Target, an ASCH domain-containing protein from Methanocella: MDHIVYVTRSSAELKELLSGERRAIVRGSLGKRAPYGKVKAGDMLFFTTGNGTSRVKATAVVSKVYDSPKLTPEENESILDDHDEKLQLTETEKEKLSKKRYLTLIEVADVNPVVPFTVTAYGSGEDDDWESFDNIDSVIQ

Starting design, an 80-residue minibinder: SDENMSDPLRVLRSKIRLLALQYRLLVRALKKIIRSKKASRKEKREARKEIRESRIAYRKRSKELKEAFIAQLEKEAAAQ

Predicted complex (target, then binder):
């Protein structure tokens, strides 16, 4: 699976992934929504910045995935604390995630810039920051 | 099929595939410069040099990843 990951609201996330300061990504949800249950080791991530035209600027390979069970607030905090070294979340990011019942933690390798390219946007609507495909080549312009 | 492949092997295969994609996109962009009526002689010369350098770097890195893939296969076979 190939995934387009939208990162515009947290510009620090992509920058810090590229520098190696972050080695993992987290997404949270109230219900079981993408990326929860949809990502495996060996999947590829394609990072976009900005709204409108989807322009990929960086890539990564998924090395490890953890999908949590339904969490209490205390369990949520414990998981984020246990992964703090790899996630390097800001206090604002932690606060936003603290309300979520499901967490997906995605460890990444080979985070690199790429010569930017445009992809055809998918209209998932529900998961504005995460779109999955069998192969991104089918959507490269 | 991917269901018979270990996670370390899946990661290495994806590193190989991603390297090839990055290389294709880079070469495509550089060839656009070479074919451009607006690009200077200097810009075209630099693009041609970068294609050559990128090809050498790609071949070297691709070989390293393929060797790592084979080494991982052998490691997993020996552990059975």
């Amino acid at each position: 699976m190939d995934h387009i990951v939208y990162v515009t609201r947290s510009s620090a996330e992509l920058k810090e992934l590229l520098s190696g300061e972050r080695r993992a990504i987290v997404r949270g949800s109230l219900g079981k929504r993408a990326p929860y249950g949809k990502v495996k080791a060996g999947d590829m991530l394609f990072f976009t910045t900005g709204n409108g035209t989807s322009r990929v600027k960086a890539t990564a390979v998924v090395s490890k995935v953890y999908d949590s069970p339904k969490l209490t607030p205390e369990e949520n905090e414990s998981i984020l604390d246990d992964h703090d070294e790899k996630l390097q979340l800001t206090e604002t990011e932690k606060e936003k995630l603290s309300k979520k019942r499901y967490l997906t933690l995605i460890e990444v390798a080979d985070v690199n810039p790429v010569v930017p390219f445009t992809v055809t946007a998918y209209g998932s609507g529900e998961d504005d920051d995460w779109e999955s495909f069998d192969n991104i080549d089918s959507v490269i312009q | 099929s991917d269901e018979n492949m270990s996670d370390p092997l899946r990661v290495l295969r994806s590193k190989i595939r991603l390297l090839a994609l990055q290389y294709r996109l880079l070469v495509r962009a550089l060839k656009k410069i070479i074919r451009s009526k607006k690009a200077s002689r200097k810009e075209k010369r630099e693009a041609r040099k970068e294609i050559r350098e990128s090809r050498i770097a790609y071949r070297k890195r691709s070989k390293e990843l393929k060797e790592a893939f084979i080494a991982q296969l052998e490691k997993e076979a020996a552990a059975q």

The binder's first helix lay across target strands and loops. At one end, binder D7, V11 and S14 met target A41, G42, M44 and V61. Binder L18 and L21 covered the hydrophobic middle around target F46, and binder Q22, L25 and L26 reached target V114, F117 and V115, respectively. Binder K15, R17 and R24 formed salt bridges with target D110, D2 and D137.

All structures and binding changes were computed predictions, not measurements. Each candidate carried one swap in the binder and was compared with the baseline, the best design up to that point.

The first candidate swapped L to K at position 25, where leucine rested on target F117. It ranked far lower, and no reliable bound arrangement emerged. Placing a charge against this hydrophobic patch was probably costly.

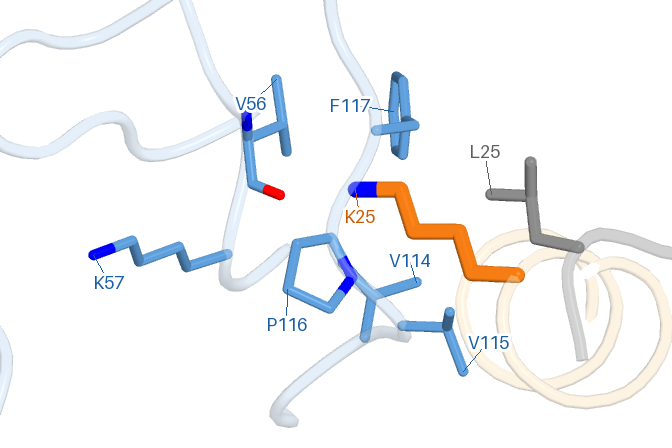
L to K at position 25, overlaid on the earlier pose near target V114, V115 and F117, with the old side chain gray, the new orange and target residues blue. In every panel, a dashed line is a polar contact in that particular model; the text counts only contacts that most of the models share.

Q to P at position 22 replaced a contact with target V114. The modelled interface deteriorated sharply. The binder could not be placed with confidence, plausibly because proline, lacking a backbone NH, disrupted the binding helix.

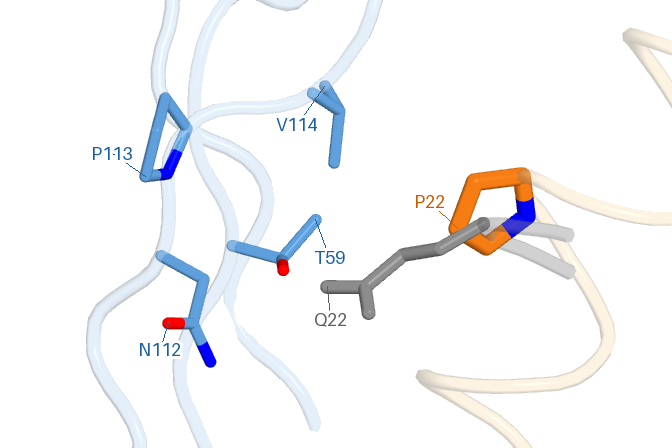
Q to P at position 22, with target T59, N112 and V114.

V to T at position 11 altered a side chain lying against target V61. The swap was predicted to impair binding. Threonine only grazed target G42, V61 and V62, although binder R10 gained a hydrogen bond to the backbone of target A41. Trading a methyl for a hydroxyl likely weakened the nonpolar packing.

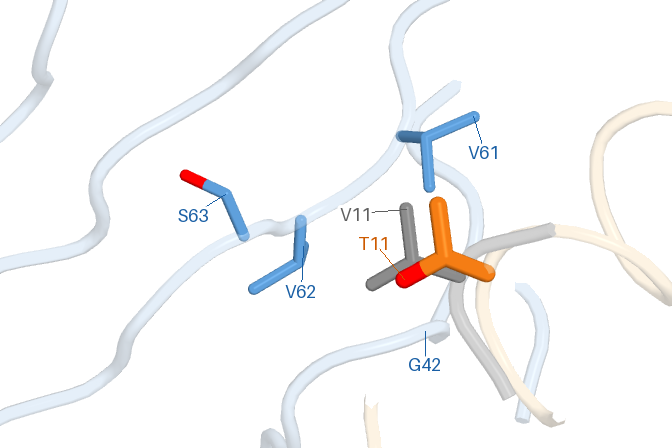
V to T at position 11, with target G42, V61 and V62.

Q to E at position 22 introduced an acid where glutamine met target V114. This was predicted to be tolerated, with no clear gain, and was not kept. Glutamate retained that contact and hydrogen-bonded to target T59, suggesting that it could fill much the same role as the similarly shaped glutamine.

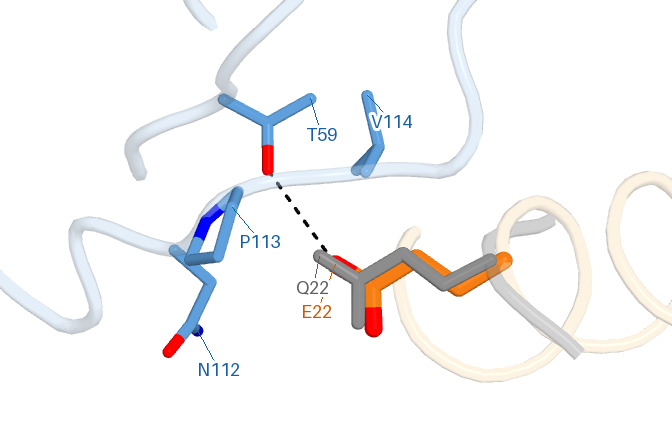
Q to E at position 22, with target T59 and V114.

R to M at position 24 replaced the salt-bridge partner of target D137. The candidate ranked about level with the baseline, which stood. Methionine found no lasting contact, and the bridge from binder K15 to target D110 also disappeared, so neither ion pair seemed essential.

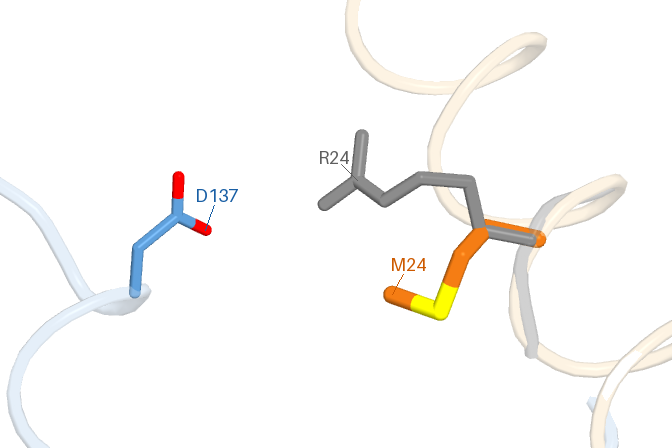
R to M at position 24, with target D137.

D to Y at position 7 enlarged a residue touching target A41. The modelled interface deteriorated. Yet tyrosine contacted target A41 and S63 and hydrogen-bonded to the latter's backbone, while binder R10 bonded to the backbone of target A41. These added contacts did not explain the decline.

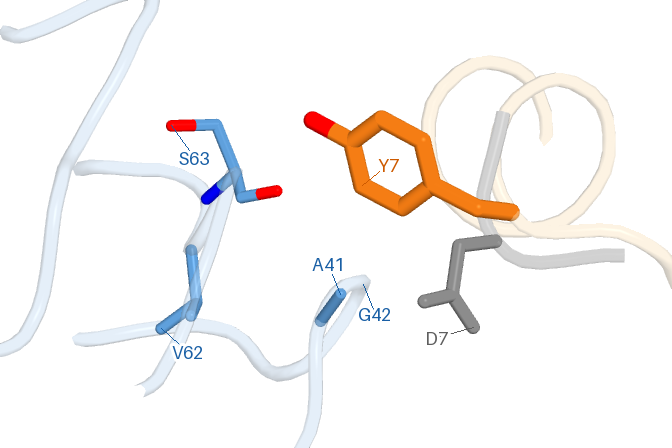
D to Y at position 7, with target A41 and S63.

V to L at position 11 lengthened the side chain facing target V61. This candidate ranked lower. Leucine still met the same residue, which, together with the threonine result, suggested a preference for valine's compact shape as well as its nonpolar character.

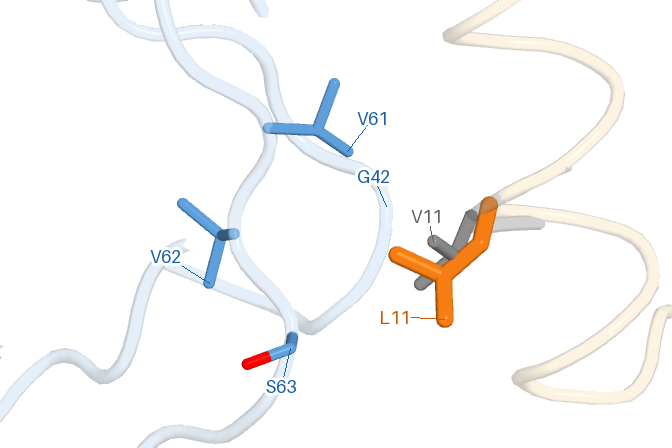
V to L at position 11, with target V61 and its neighbours.

L to Y at position 18 changed a residue seated among target M44, F46 and T59. The swap was predicted to be damaging. Of those three partners, tyrosine kept only M44, and binder S14 exchanged packing against target V61 for G42. The rigid ring was probably too bulky to settle where leucine had.

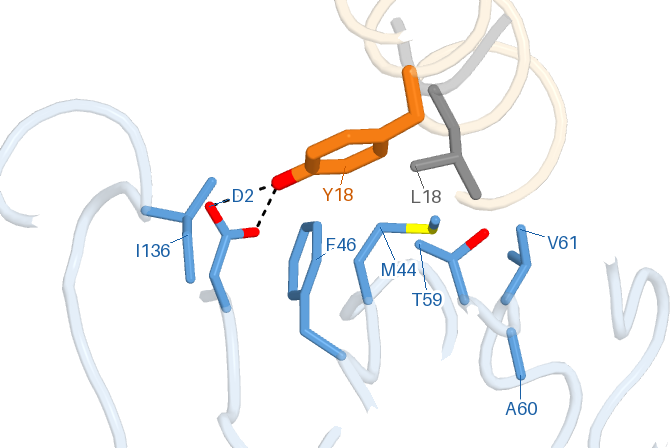
L to Y at position 18, with target M44, F46 and T59.

L to I at position 26 moved the branch point of a side chain resting on target V115. The modelled interface was essentially unchanged, and leucine stayed. Isoleucine merely brushed that valine, implying that close packing here mattered little.

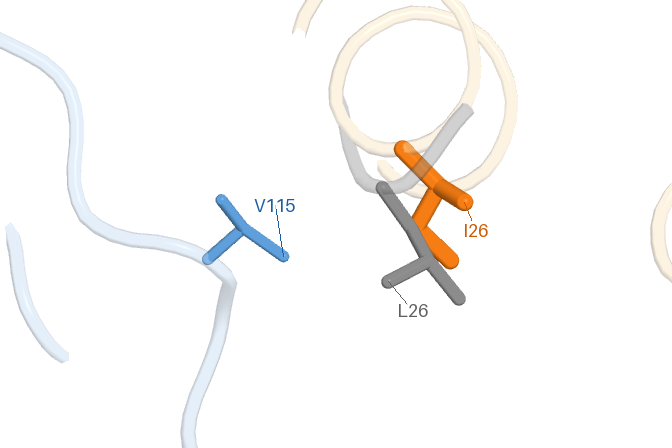
L to I at position 26, with target V115.

L to V at position 18 shortened the residue contacting target M44, F46 and T59. Predicted binding held steady, and the swap was not adopted. Valine lost target F46 but kept the other two partners. The position apparently accepted a smaller aliphatic group more readily than a large, polar-tipped ring.

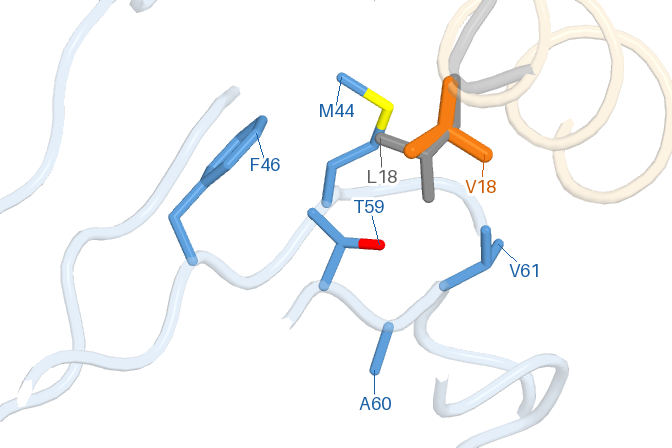
L to V at position 18, with target M44, F46 and T59.

S to D at position 1 changed the binder's terminal loop, where serine had no stable target contact. The ranking hardly moved, and the baseline remained. Aspartate was likewise unengaged, presumably too distant to matter.

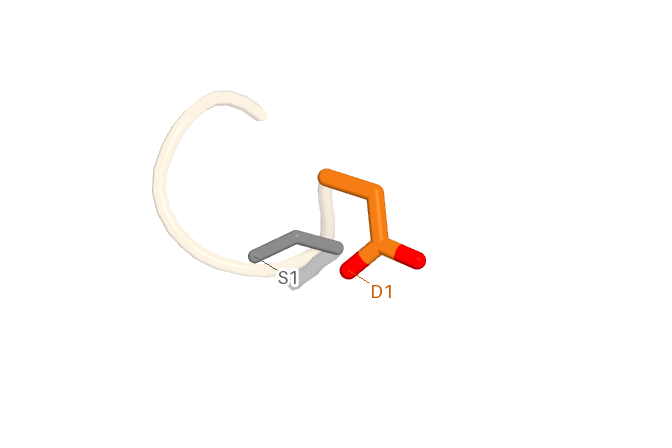
S to D at position 1, with no target residue near enough to draw.

L to F at position 25 put an aromatic ring where leucine touched target F117. The modelled interface improved, and this candidate became the baseline. Phenylalanine reached both target F117 and I140, while binder L18 gained contact with target A60 and binder L21 with target F117. The larger nonpolar surface likely covered the patch more fully and helped seat the helix.

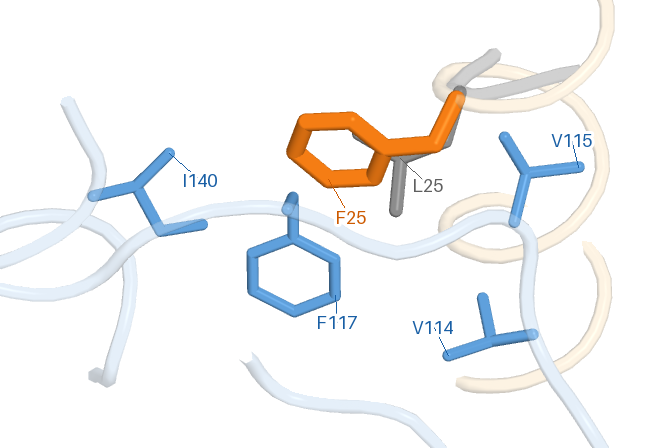
L to F at position 25, with target F117 and I140.

F to Y at position 25 added a hydroxyl to the ring lying against target F117 and I140. The candidate ranked lower, so phenylalanine stayed. Both contacts persisted, and binder R10 came close to the like-charged target K40. That repulsion may have contributed, though a penalty for polarity at position 25 would also fit the lysine result.

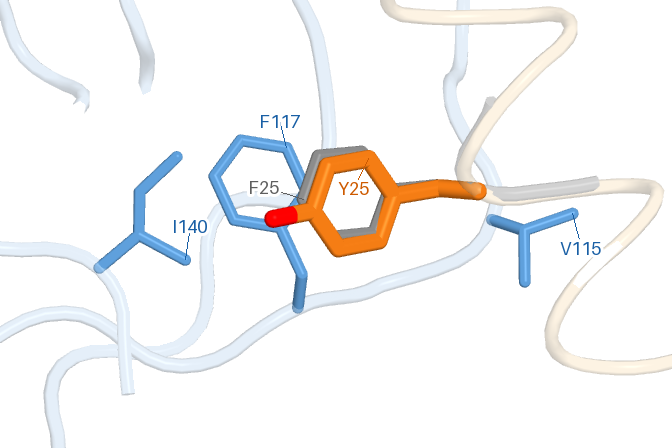
F to Y at position 25, with target V115, F117 and I140.

Q to R at position 22 replaced a glutamine that, in this baseline, touched target V114 and hydrogen-bonded to target T59. The swap was predicted to be advantageous and was carried forward with binder F25. Arginine preserved both interactions, lay against target N112 and formed a salt bridge with target D110, which lost its bridge to binder K15. Its length and positive charge probably let it link these residues in a way that glutamine and glutamate could not.

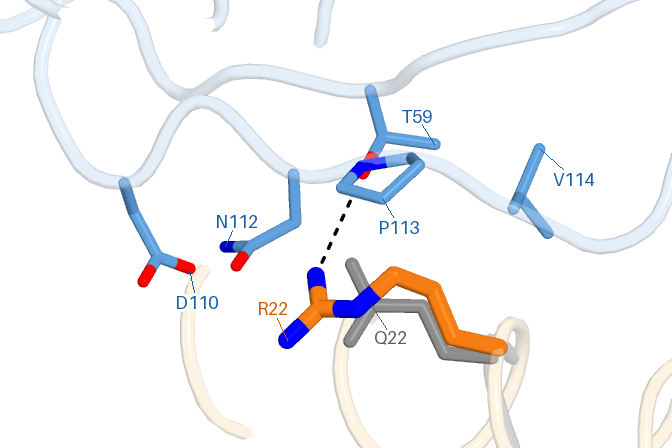
Q to R at position 22, with target T59, D110, N112 and V114.

S to P at position 14 replaced a serine that hydrogen-bonded to the backbone of target G42 and touched target M44 and V61. This was predicted to impair binding. Proline contacted all three but lacked the hydrogen bond, a likely cost alongside helix strain. Binder D7 also lost target A41, while binder R28 gained a hydrogen bond to the backbone of target Q141.

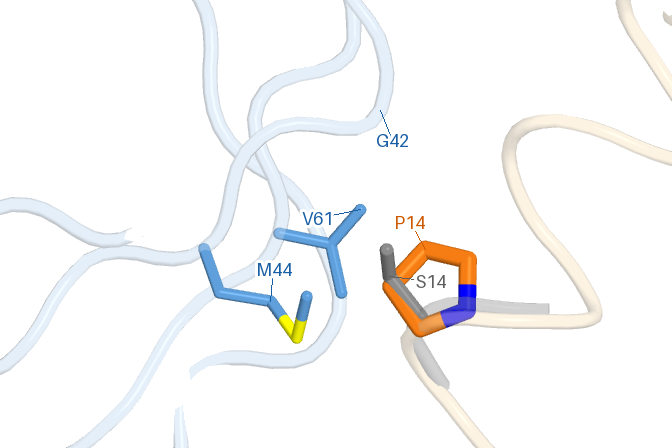
S to P at position 14, with target G42, M44 and V61.

A to H at position 29 enlarged a residue that only skimmed target V115. The swap was predicted to be neutral and was not retained. Histidine made fuller contact with that valine, but as at position 26, packing there seemed to count for little.

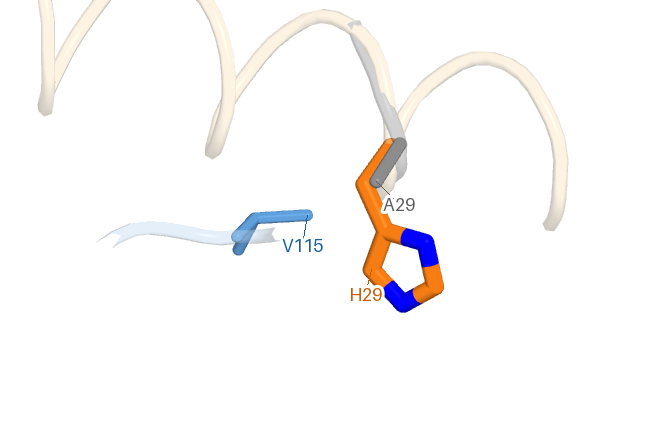
A to H at position 29, with target V115.

R to K at position 10 conserved the charge of a residue in marginal contact with target A41 and G42. The candidate ranked about the same, leaving the baseline in place. Lysine remained equally peripheral, which probably explained the result, although binder V11 gained contact with target S63.

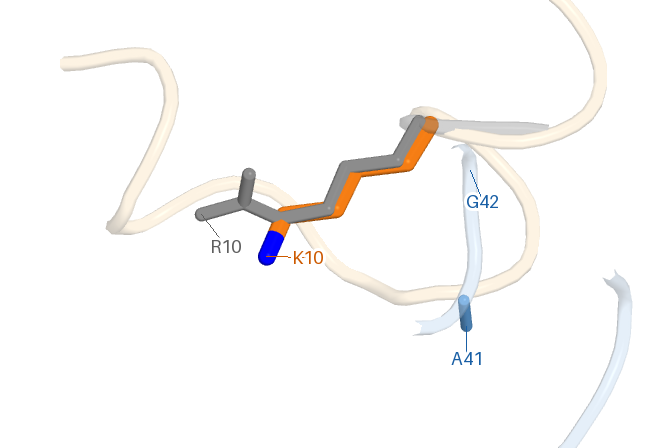
R to K at position 10, with target A41 and G42.

S to V at position 14 placed a branched side chain where serine bonded to the backbone of target G42, beside target M44 and V61. The modelled interface deteriorated severely. Valine touched all three, and binder K15 and L18 gained contact with target V61, but the hydrogen bond was gone. As with proline, nonpolar packing apparently could not replace it, and the branching may have crowded the site.

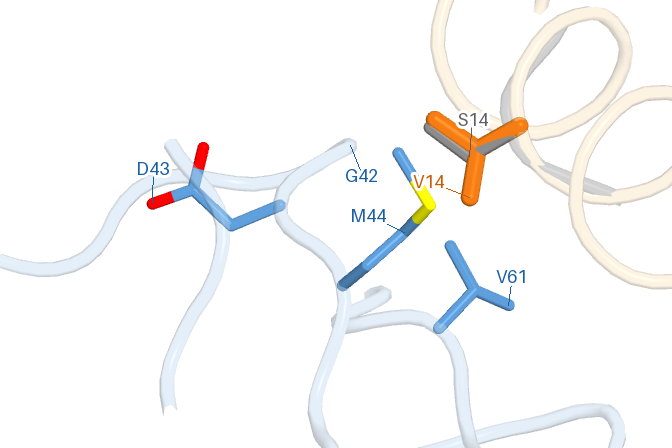
S to V at position 14, with target G42, D43, M44 and V61.

The best design overall combined L to F at position 25 with Q to R at position 22. It ranked far higher than the starting design, and its interface was predicted with confidence.

Final sequence: SDENMSDPLRVLRSKIRLLALRYRFLVRALKKIIRSKKASRKEKREARKEIRESRIAYRKRSKELKEAFIAQLEKEAAAQ

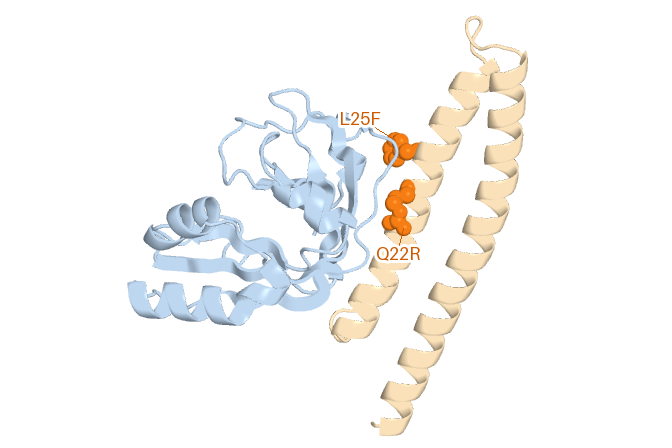
The whole final complex, with the target pale blue, the binder pale orange and the changed side chains, binder F25 and R22, as orange spheres.

The predictions favored an unbroken helix carrying the interface on binder positions 11, 14, 18, 22 and 25. Position 11 did best with a compact, nonpolar valine against target V61, and position 14 with a small serine able to hydrogen-bond to the backbone of target G42. Position 18 suited an aliphatic leucine or valine over target M44 and T59. Position 22 favored a long, positive arginine reaching target T59 and D110, and position 25 a nonpolar aromatic ring against target F117 and I140. Binder positions 1, 10, 24, 26 and 29 were indifferent to the single swap tried at each. The predictions argued against proline within the helix, charged or hydroxyl-bearing side chains at position 25, tyrosine at positions 7 and 18, a longer or more polar residue at position 11, and giving up the hydrogen bond at position 14 for hydrophobic bulk.